Side-chain replacements in a minibinder against a DUF1569 protein

The target is a DUF1569 domain-containing protein. Its binding site combines a helical surface rich in phenylalanine, leucine and isoleucine with neighboring loops that carry aromatic, polar and charged side chains.

Target sequence: MQIDKLINAINNVKKDTKPKWGRMNSSQMLWHCNKFVIFYLNEKNYSPNYMTYIFGSLHLFFLRYILRWNYDKYPKNTPTFKFFNAERSSNLIFEDEQKKLIEVLEKVNDYKEKYLINTFHGKVDNWTLKEVVSGHTAFHLNQFGVY

The starting binder has 63 residues and meets the site mainly through two helices, which are followed by a looping tail.

Starting sequence: MSKKERLKKAGEAYKEILAALIEAAKNPGDPEKVKKFLRLNFKAMSEFSDNDKDEFEKDEDFN

Computed backbone of the complex, before any changes:
Amino acid sequence: MQIDKLINAINNVKKDTKPKWGRMNSSQMLWHCNKFVIFYLNEKNYSPNYMTYIFGSLHLFFLRYILRWNYDKYPKNTPTFKFFNAERSSNLIFEDEQKKLIEVLEKVNDYKEKYLINTFHGKVDNWTLKEVVSGHTAFHLNQFGVY
Amino acid sequence: MSKKERLKKAGEAYKEILAALIEAAKNPGDPEKVKKFLRLNFKAMSEFSDNDKDEFEKDEDFN
Repeated sequence: MQIDKLINAINNVKKDTKPKWGRMNSSQMLWHCNKFVIFYLNEKNYSPNYMTYIFGSLHLFFLRYILRWNYDKYPKNTPTFKFFNAERSSNLIFEDEQKKLIEVLEKVNDYKEKYLINTFHGKVDNWTLKEVVSGHTAFHLNQFGVY
Repeated sequence: MSKKERLKKAGEAYKEILAALIEAAKNPGDPEKVKKFLRLNFKAMSEFSDNDKDEFEKDEDFN
């Protein structure tokens, strides 16, 4: 499965691995991916609002019908939310970030519920959860030449 | 900003974003058109969201 391949690739990232583009170091990339998954899983059960359903659905439509889940085509250096903006990270320990990302990806891989509700895309099915998470992680691992 | 005013401004942003989405759909291999859509849509999600909850704001600091 793709998430298992991503976990294998994460184990091949080194502290001094350099990105092909962008300003993140490897620890920041691992942190960023982990924060995105935590945000997407929405385990604190924050409720989506009208703006989620309006603008999140447009982004999901884009992923599904325009990008067609081909994250190789996702544009580089797009803006991020403050929650997972790597410029806001500090005092990162590479090995800790590597372990955290693997653990949260295993949680996504083992996710059994039919649906998930989050504040980014609203209500998504299990397949979409895994596709969005794996695509985002794959994009950044490719950024660092390990996927 | 009142909820009604927020929805009105979101509707105006939606028109611009939808136009950008259409341009990205017509030109999916053009990174600048795709980027324009993403930037506008992501900015609107951030600016017009009622989700200014502490987790989004207070997680700016990392441990």

All complexes described here are models, and the binding outcomes are predicted from them rather than measured. Each candidate is built on the current lead, initially the starting binder, and its replacements carry forward only if it becomes the lead.

The first candidate combines F42Y and F56Y. Binder F42, on the second helix, rests against target P79, F81 and F120, while F56 in the tail grazes target K82. Against the current lead, the prediction is a tie. Y42 keeps its partners and adds target H59 and T80, and Y56 brushes target F81, so the hydroxyls seem tolerated without being useful.

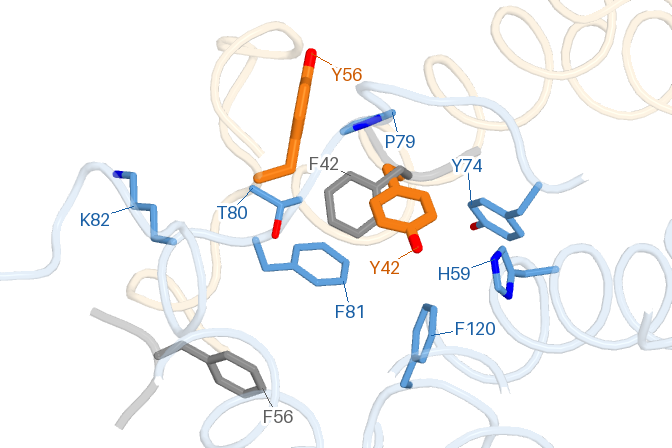
F42Y and F56Y, with old side chains in gray, new ones in orange and target residues, including H59, P79, F81 and F120, in blue. Each close-up shows one of several predicted models, with close polar atoms joined by dashes; the text counts only contacts that most of the models share.

Next come V34L and D61L. Binder V34, on the second helix, touches target F62 and P75, while tail residue D61 has no stable partner. Compared with the current lead, this candidate shows a predicted gain in affinity, and it takes over. L34 keeps the same partners, and L61 skims target R23, N77 and E87. Fuller packing at 34 or removal of a negative charge near target E87 could each contribute.

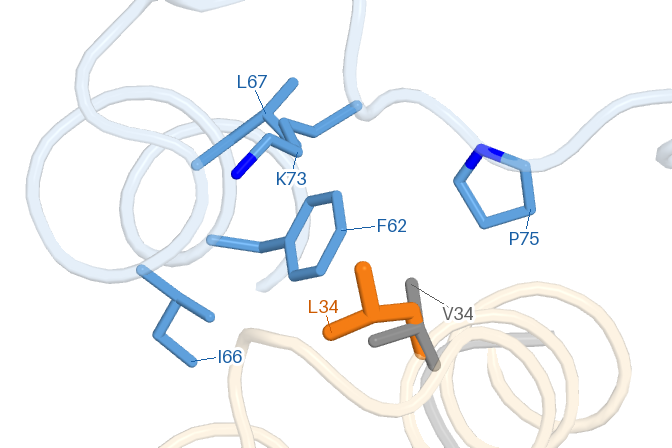
V34L beside target F62, I66, L67 and P75.

L34Y and F62Y alter that new leucine, next to target F62 and P75, and the binder's own F62, which lies on target T78 and P79. We would expect binding on par with the current lead's. Y34 also reaches target I66 and L67, and Y62 moves to target H32 and T80. Touching more residues need not improve a design.

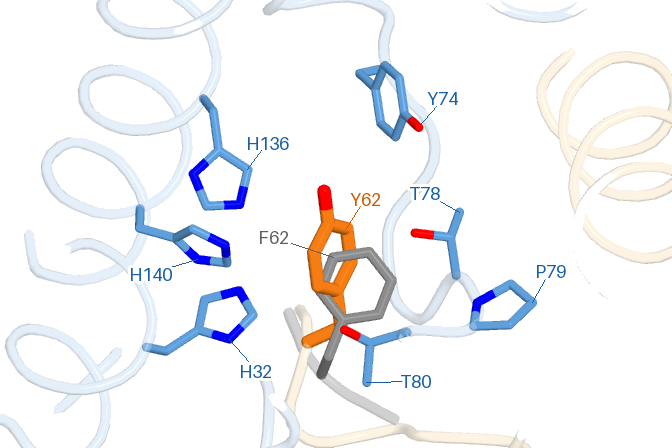
Binder F62Y among target H32, T78, P79 and T80.

E55T and E60H remove two tail acids. Binder E55 lightly touches target F81, K82 and F83, and E60 contacts target T80. The modeled result is no change in binding. Neither new residue holds a contact, suggesting that these acids contribute little in this lead.

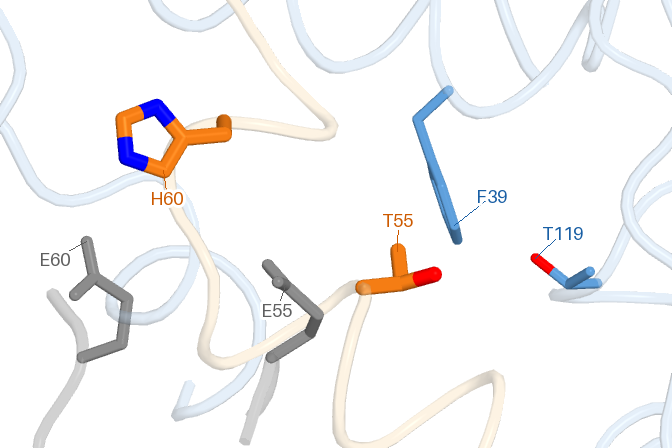
E55T and E60H with target F39 and T119, the old binder overlaid on the new pose.

Y14G and L18Q change the first helix, where Y14 covers target I54, F55 and L58, and L18 just reaches target L58. The candidate is predicted to keep its affinity. G14 only grazes target F55, and Q18 has no lasting partner, so the ring at 14 appears dispensable.

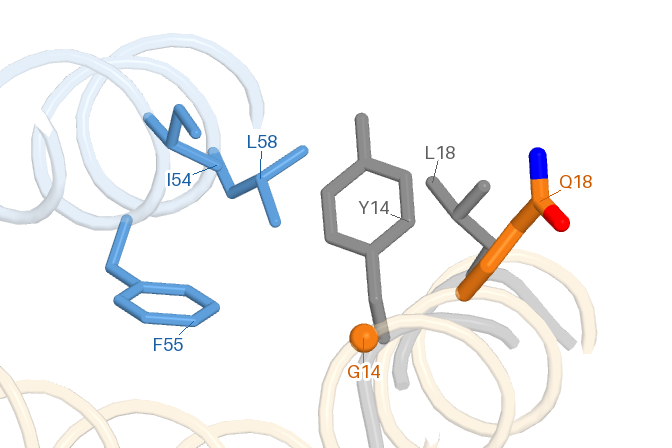
Y14G and L18Q opposite target I54, F55 and L58.

F37G and A44I change the second helix. Binder F37 sits against target L58, H59 and F62, and A44 against target F55. The predicted advantage goes to the current lead by a wide margin. The model cannot place this candidate reliably, so its contacts are unknown. Glycine may leave a cavity and loosen the helix, while isoleucine may crowd target F55.

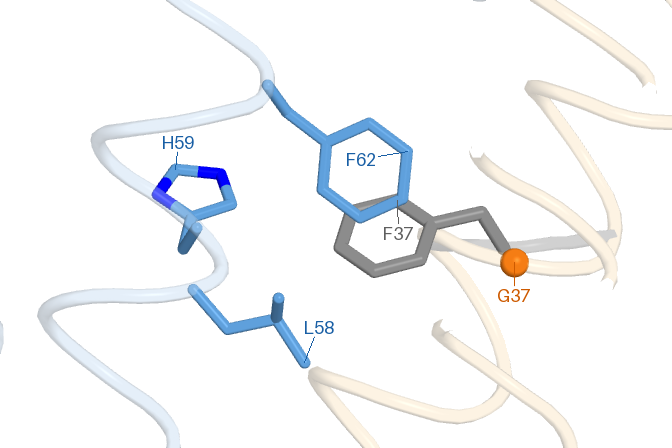
F37G facing target L58, H59 and F62.

A24L and E57Y replace a first-helix alanine that skims target I66 and a tail glutamate lying against target K82. Relative to the current lead, the model shows a loss of affinity. L24 meets target F62 and I66, and Y57 meets target F39 and T119, but the pose shifts and binder L21, A25 and F37 lose contacts. The added bulk may displace existing packing.

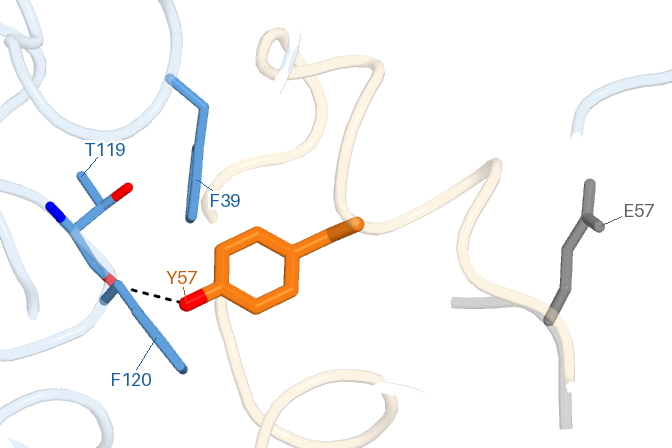
E57Y with target F39, T119 and F120, the old binder overlaid on the new pose.

E55D and E57S shorten two tail residues, the former loosely touching target F81 through F83 and the latter contacting target K82. Binding is expected to match the current lead's. D55 has no consistent partner and S57 only brushes K82, again suggesting a loosely engaged tail.

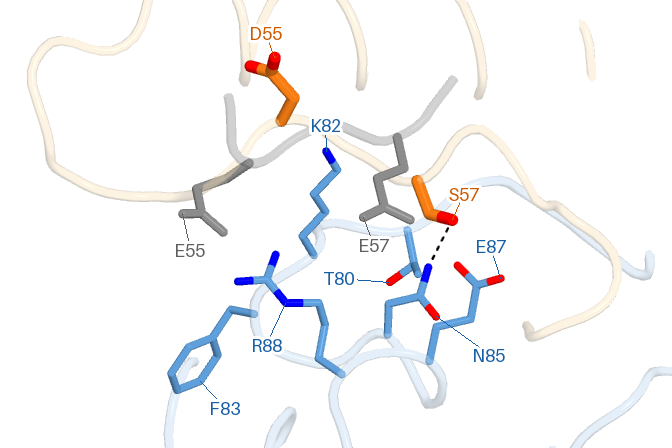
E55D and E57S near target T80, K82, F83 and R88.

S49A and E57D change a binder serine at the edge of target N49 and the same glutamate beside target K82. The prediction is essentially unchanged binding. A49 remains marginal and D57 disengages, while binder F48 gains a backbone hydrogen bond to N49 that might offset the loss.

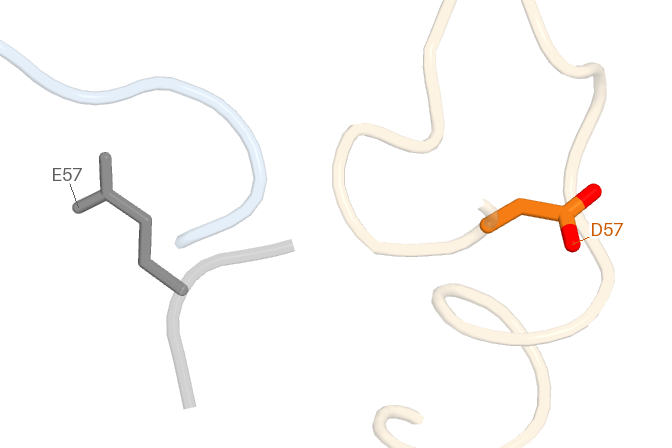
E57D, with the old binder overlaid on the new pose and no target residue close enough to draw.

N41T and A44V both concern target F55: binder N41 and A44 lie against it, and N41 also hydrogen-bonds to its backbone. This candidate loses a great deal of predicted affinity. T41 lacks the bond and only grazes target F55 and H59, while V44 stays in contact. Weaker packing at 41, crowding at 44 or the poor helix propensity of these beta-branched residues could be responsible.

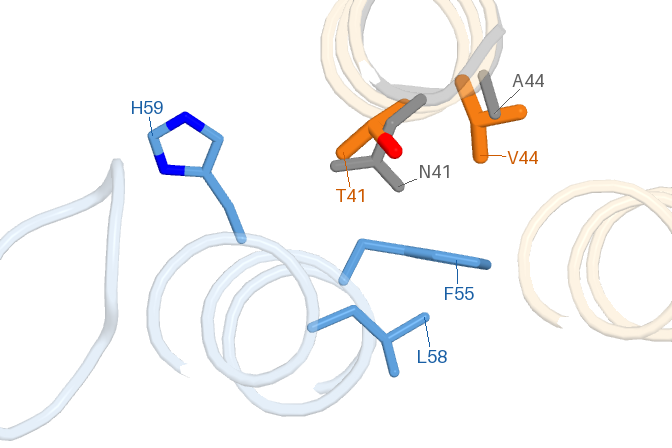
N41T and A44V beside target F55, L58 and H59.

Y14F and D54L replace the binder tyrosine over target I54, F55 and L58 and a tail aspartate with no regular partner. The predicted advantage goes to the candidate, which becomes the current lead. F14 keeps the same neighbors, while L54 settles against target F39, F81 and F120. Burying leucine in this aromatic patch is the likelier explanation, although neither replacement is tested alone.

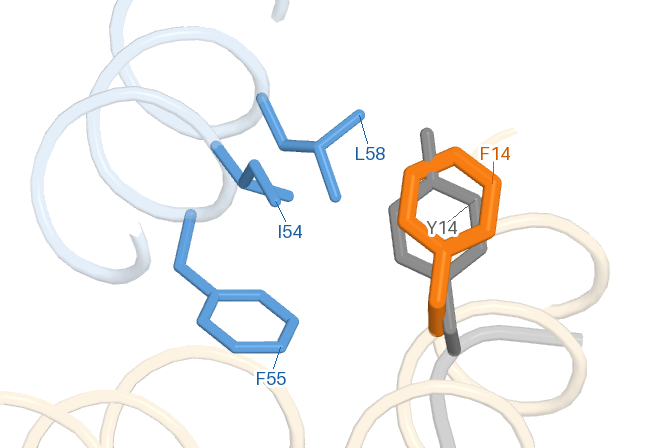
Y14F against target I54, F55 and L58.

F42I and N51D follow. Binder F42 now contacts target H59, P79, F81 and F120, and N51 in the tail hydrogen-bonds to target T119. Compared with the current lead, computed affinity falls. D51 preserves the bond, but I42 reaches only P79 and F81, and binder L54 loses F120. Isoleucine probably cannot span this pocket as a ring does.

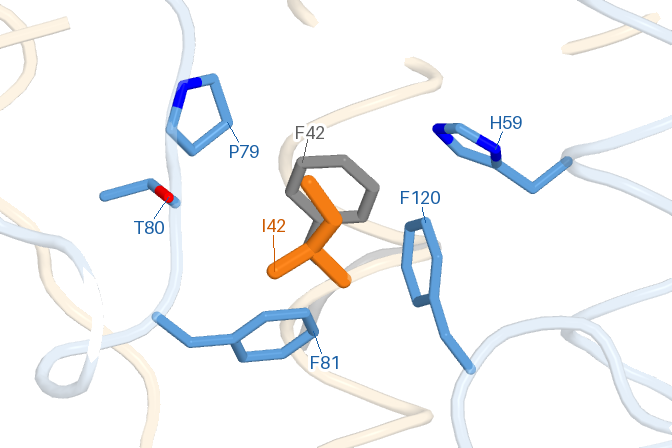
F42I among target H59, P79, F81 and F120.

A24R and D59Y replace the alanine bordering target F62 and I66 and a tail aspartate near the like charge of target E87. We would expect far weaker binding than the current lead's. R24 only skims I66, Y59 finds no steady partner, and binder A25 and F37 lose contacts. A long, charged side chain beside a hydrophobic surface may cost more than the relief of repulsion returns.

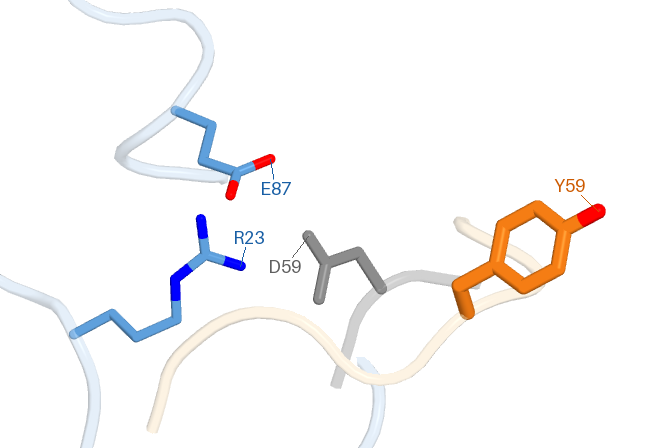
D59Y near target R23 and E87.

M45L and L61F alter a second-helix methionine touching target F55, F81 and F120 and a tail leucine that lies against target R23, sharing a backbone hydrogen bond. No real change in binding is predicted. L45 retains F55 and F120, and binder F61 moves to target P79. Either aliphatic side chain seems adequate at 45.

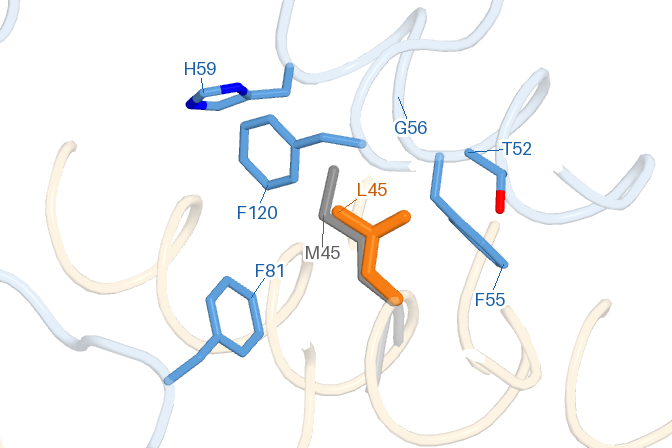
M45L among target F55, H59, F81 and F120.

F42V and F48I remove two rings from the second helix. F42 spans target H59, P79, F81 and F120, while F48 touches target M51 and F55 and bonds through its backbone to target N49. The candidate loses predicted affinity heavily. V42 retains only F81. I48 keeps its hydrophobic partners, but the hydrogen bonds from binder positions 48 through 50 to N49 disappear. An underfilled pocket and a loosened loop may both contribute.

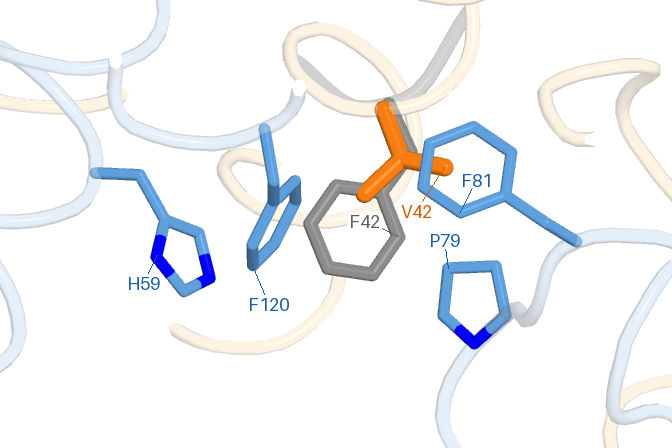
F42V with target H59, P79, F81 and F120.

L21V and E55D each shorten a side chain. Binder L21, on the first helix, contacts target F61, F62 and I66, and E55 now makes a salt bridge and a backbone hydrogen bond with target K82. The prediction favors the current lead. V21 reaches only F61, and D55 keeps the backbone bond but loses the salt bridge. Reach may matter at both positions, since the earlier tie involving E55D came in a lead without that bridge.

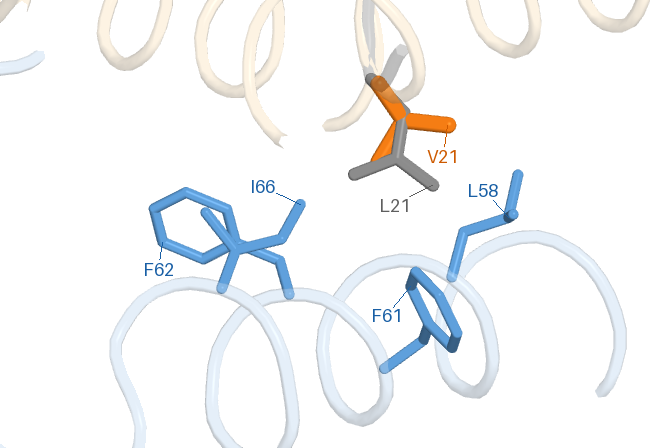
L21V facing target L58, F61, F62 and I66.

F14Y and N41L change the binder ring over target I54, F55 and L58 and the asparagine bonded to the backbone of target F55. Relative to the current lead, modeled affinity is about the same. Y14 keeps its partners, and L41 exchanges the hydrogen bond for packing against target F55 and H59. Leucine may compensate for the lost bond in a way that the shorter threonine does not.

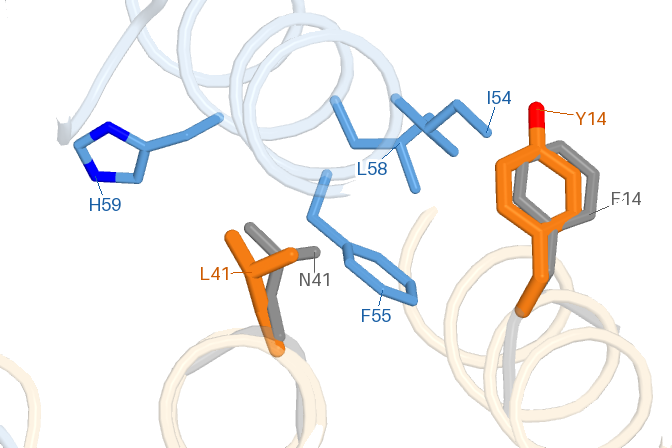
F14Y and N41L beside target I54, F55, L58 and H59.

The best design overall carries Y14F, V34L, D54L and D61L. It is predicted to bind far better than the start, with a confidently modeled interface.

Final sequence: MSKKERLKKAGEAFKEILAALIEAAKNPGDPEKLKKFLRLNFKAMSEFSDNDKLEFEKDELFN

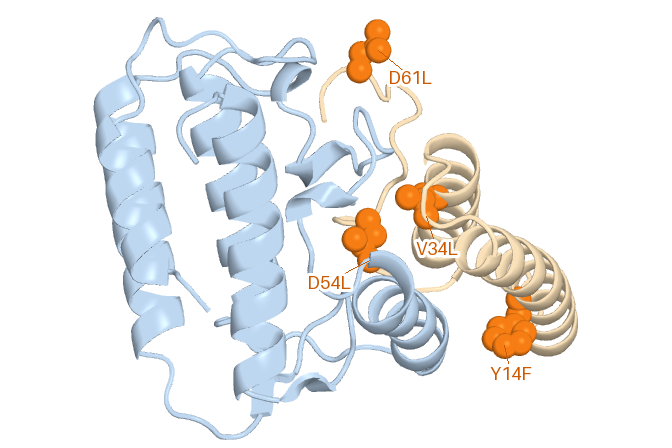
The final complex, with the target in pale blue, the binder in pale orange and side chains that differ from the start as orange spheres.

The predictions favor a continuous hydrophobic face on the binder, although paired replacements make each preference an inference. That face has an aromatic ring at 42 for target H59, P79, F81 and F120, phenylalanine at 37 and leucine at 21 around target F62, and leucine or tyrosine at 34. Position 41 accepts a hydrogen-bonding asparagine or a well-packed leucine, 45 takes methionine or leucine, and 14 is permissive. In the tail, the favored design has leucine at 54 against the target's aromatic patch, glutamate at 55 to reach target K82, and a hydrophobic residue at 61. The predictions argue against enlarging the binder's alanines at 24 and 44, placing glycine at 37, or using beta-branched side chains at 21, 41 and 42.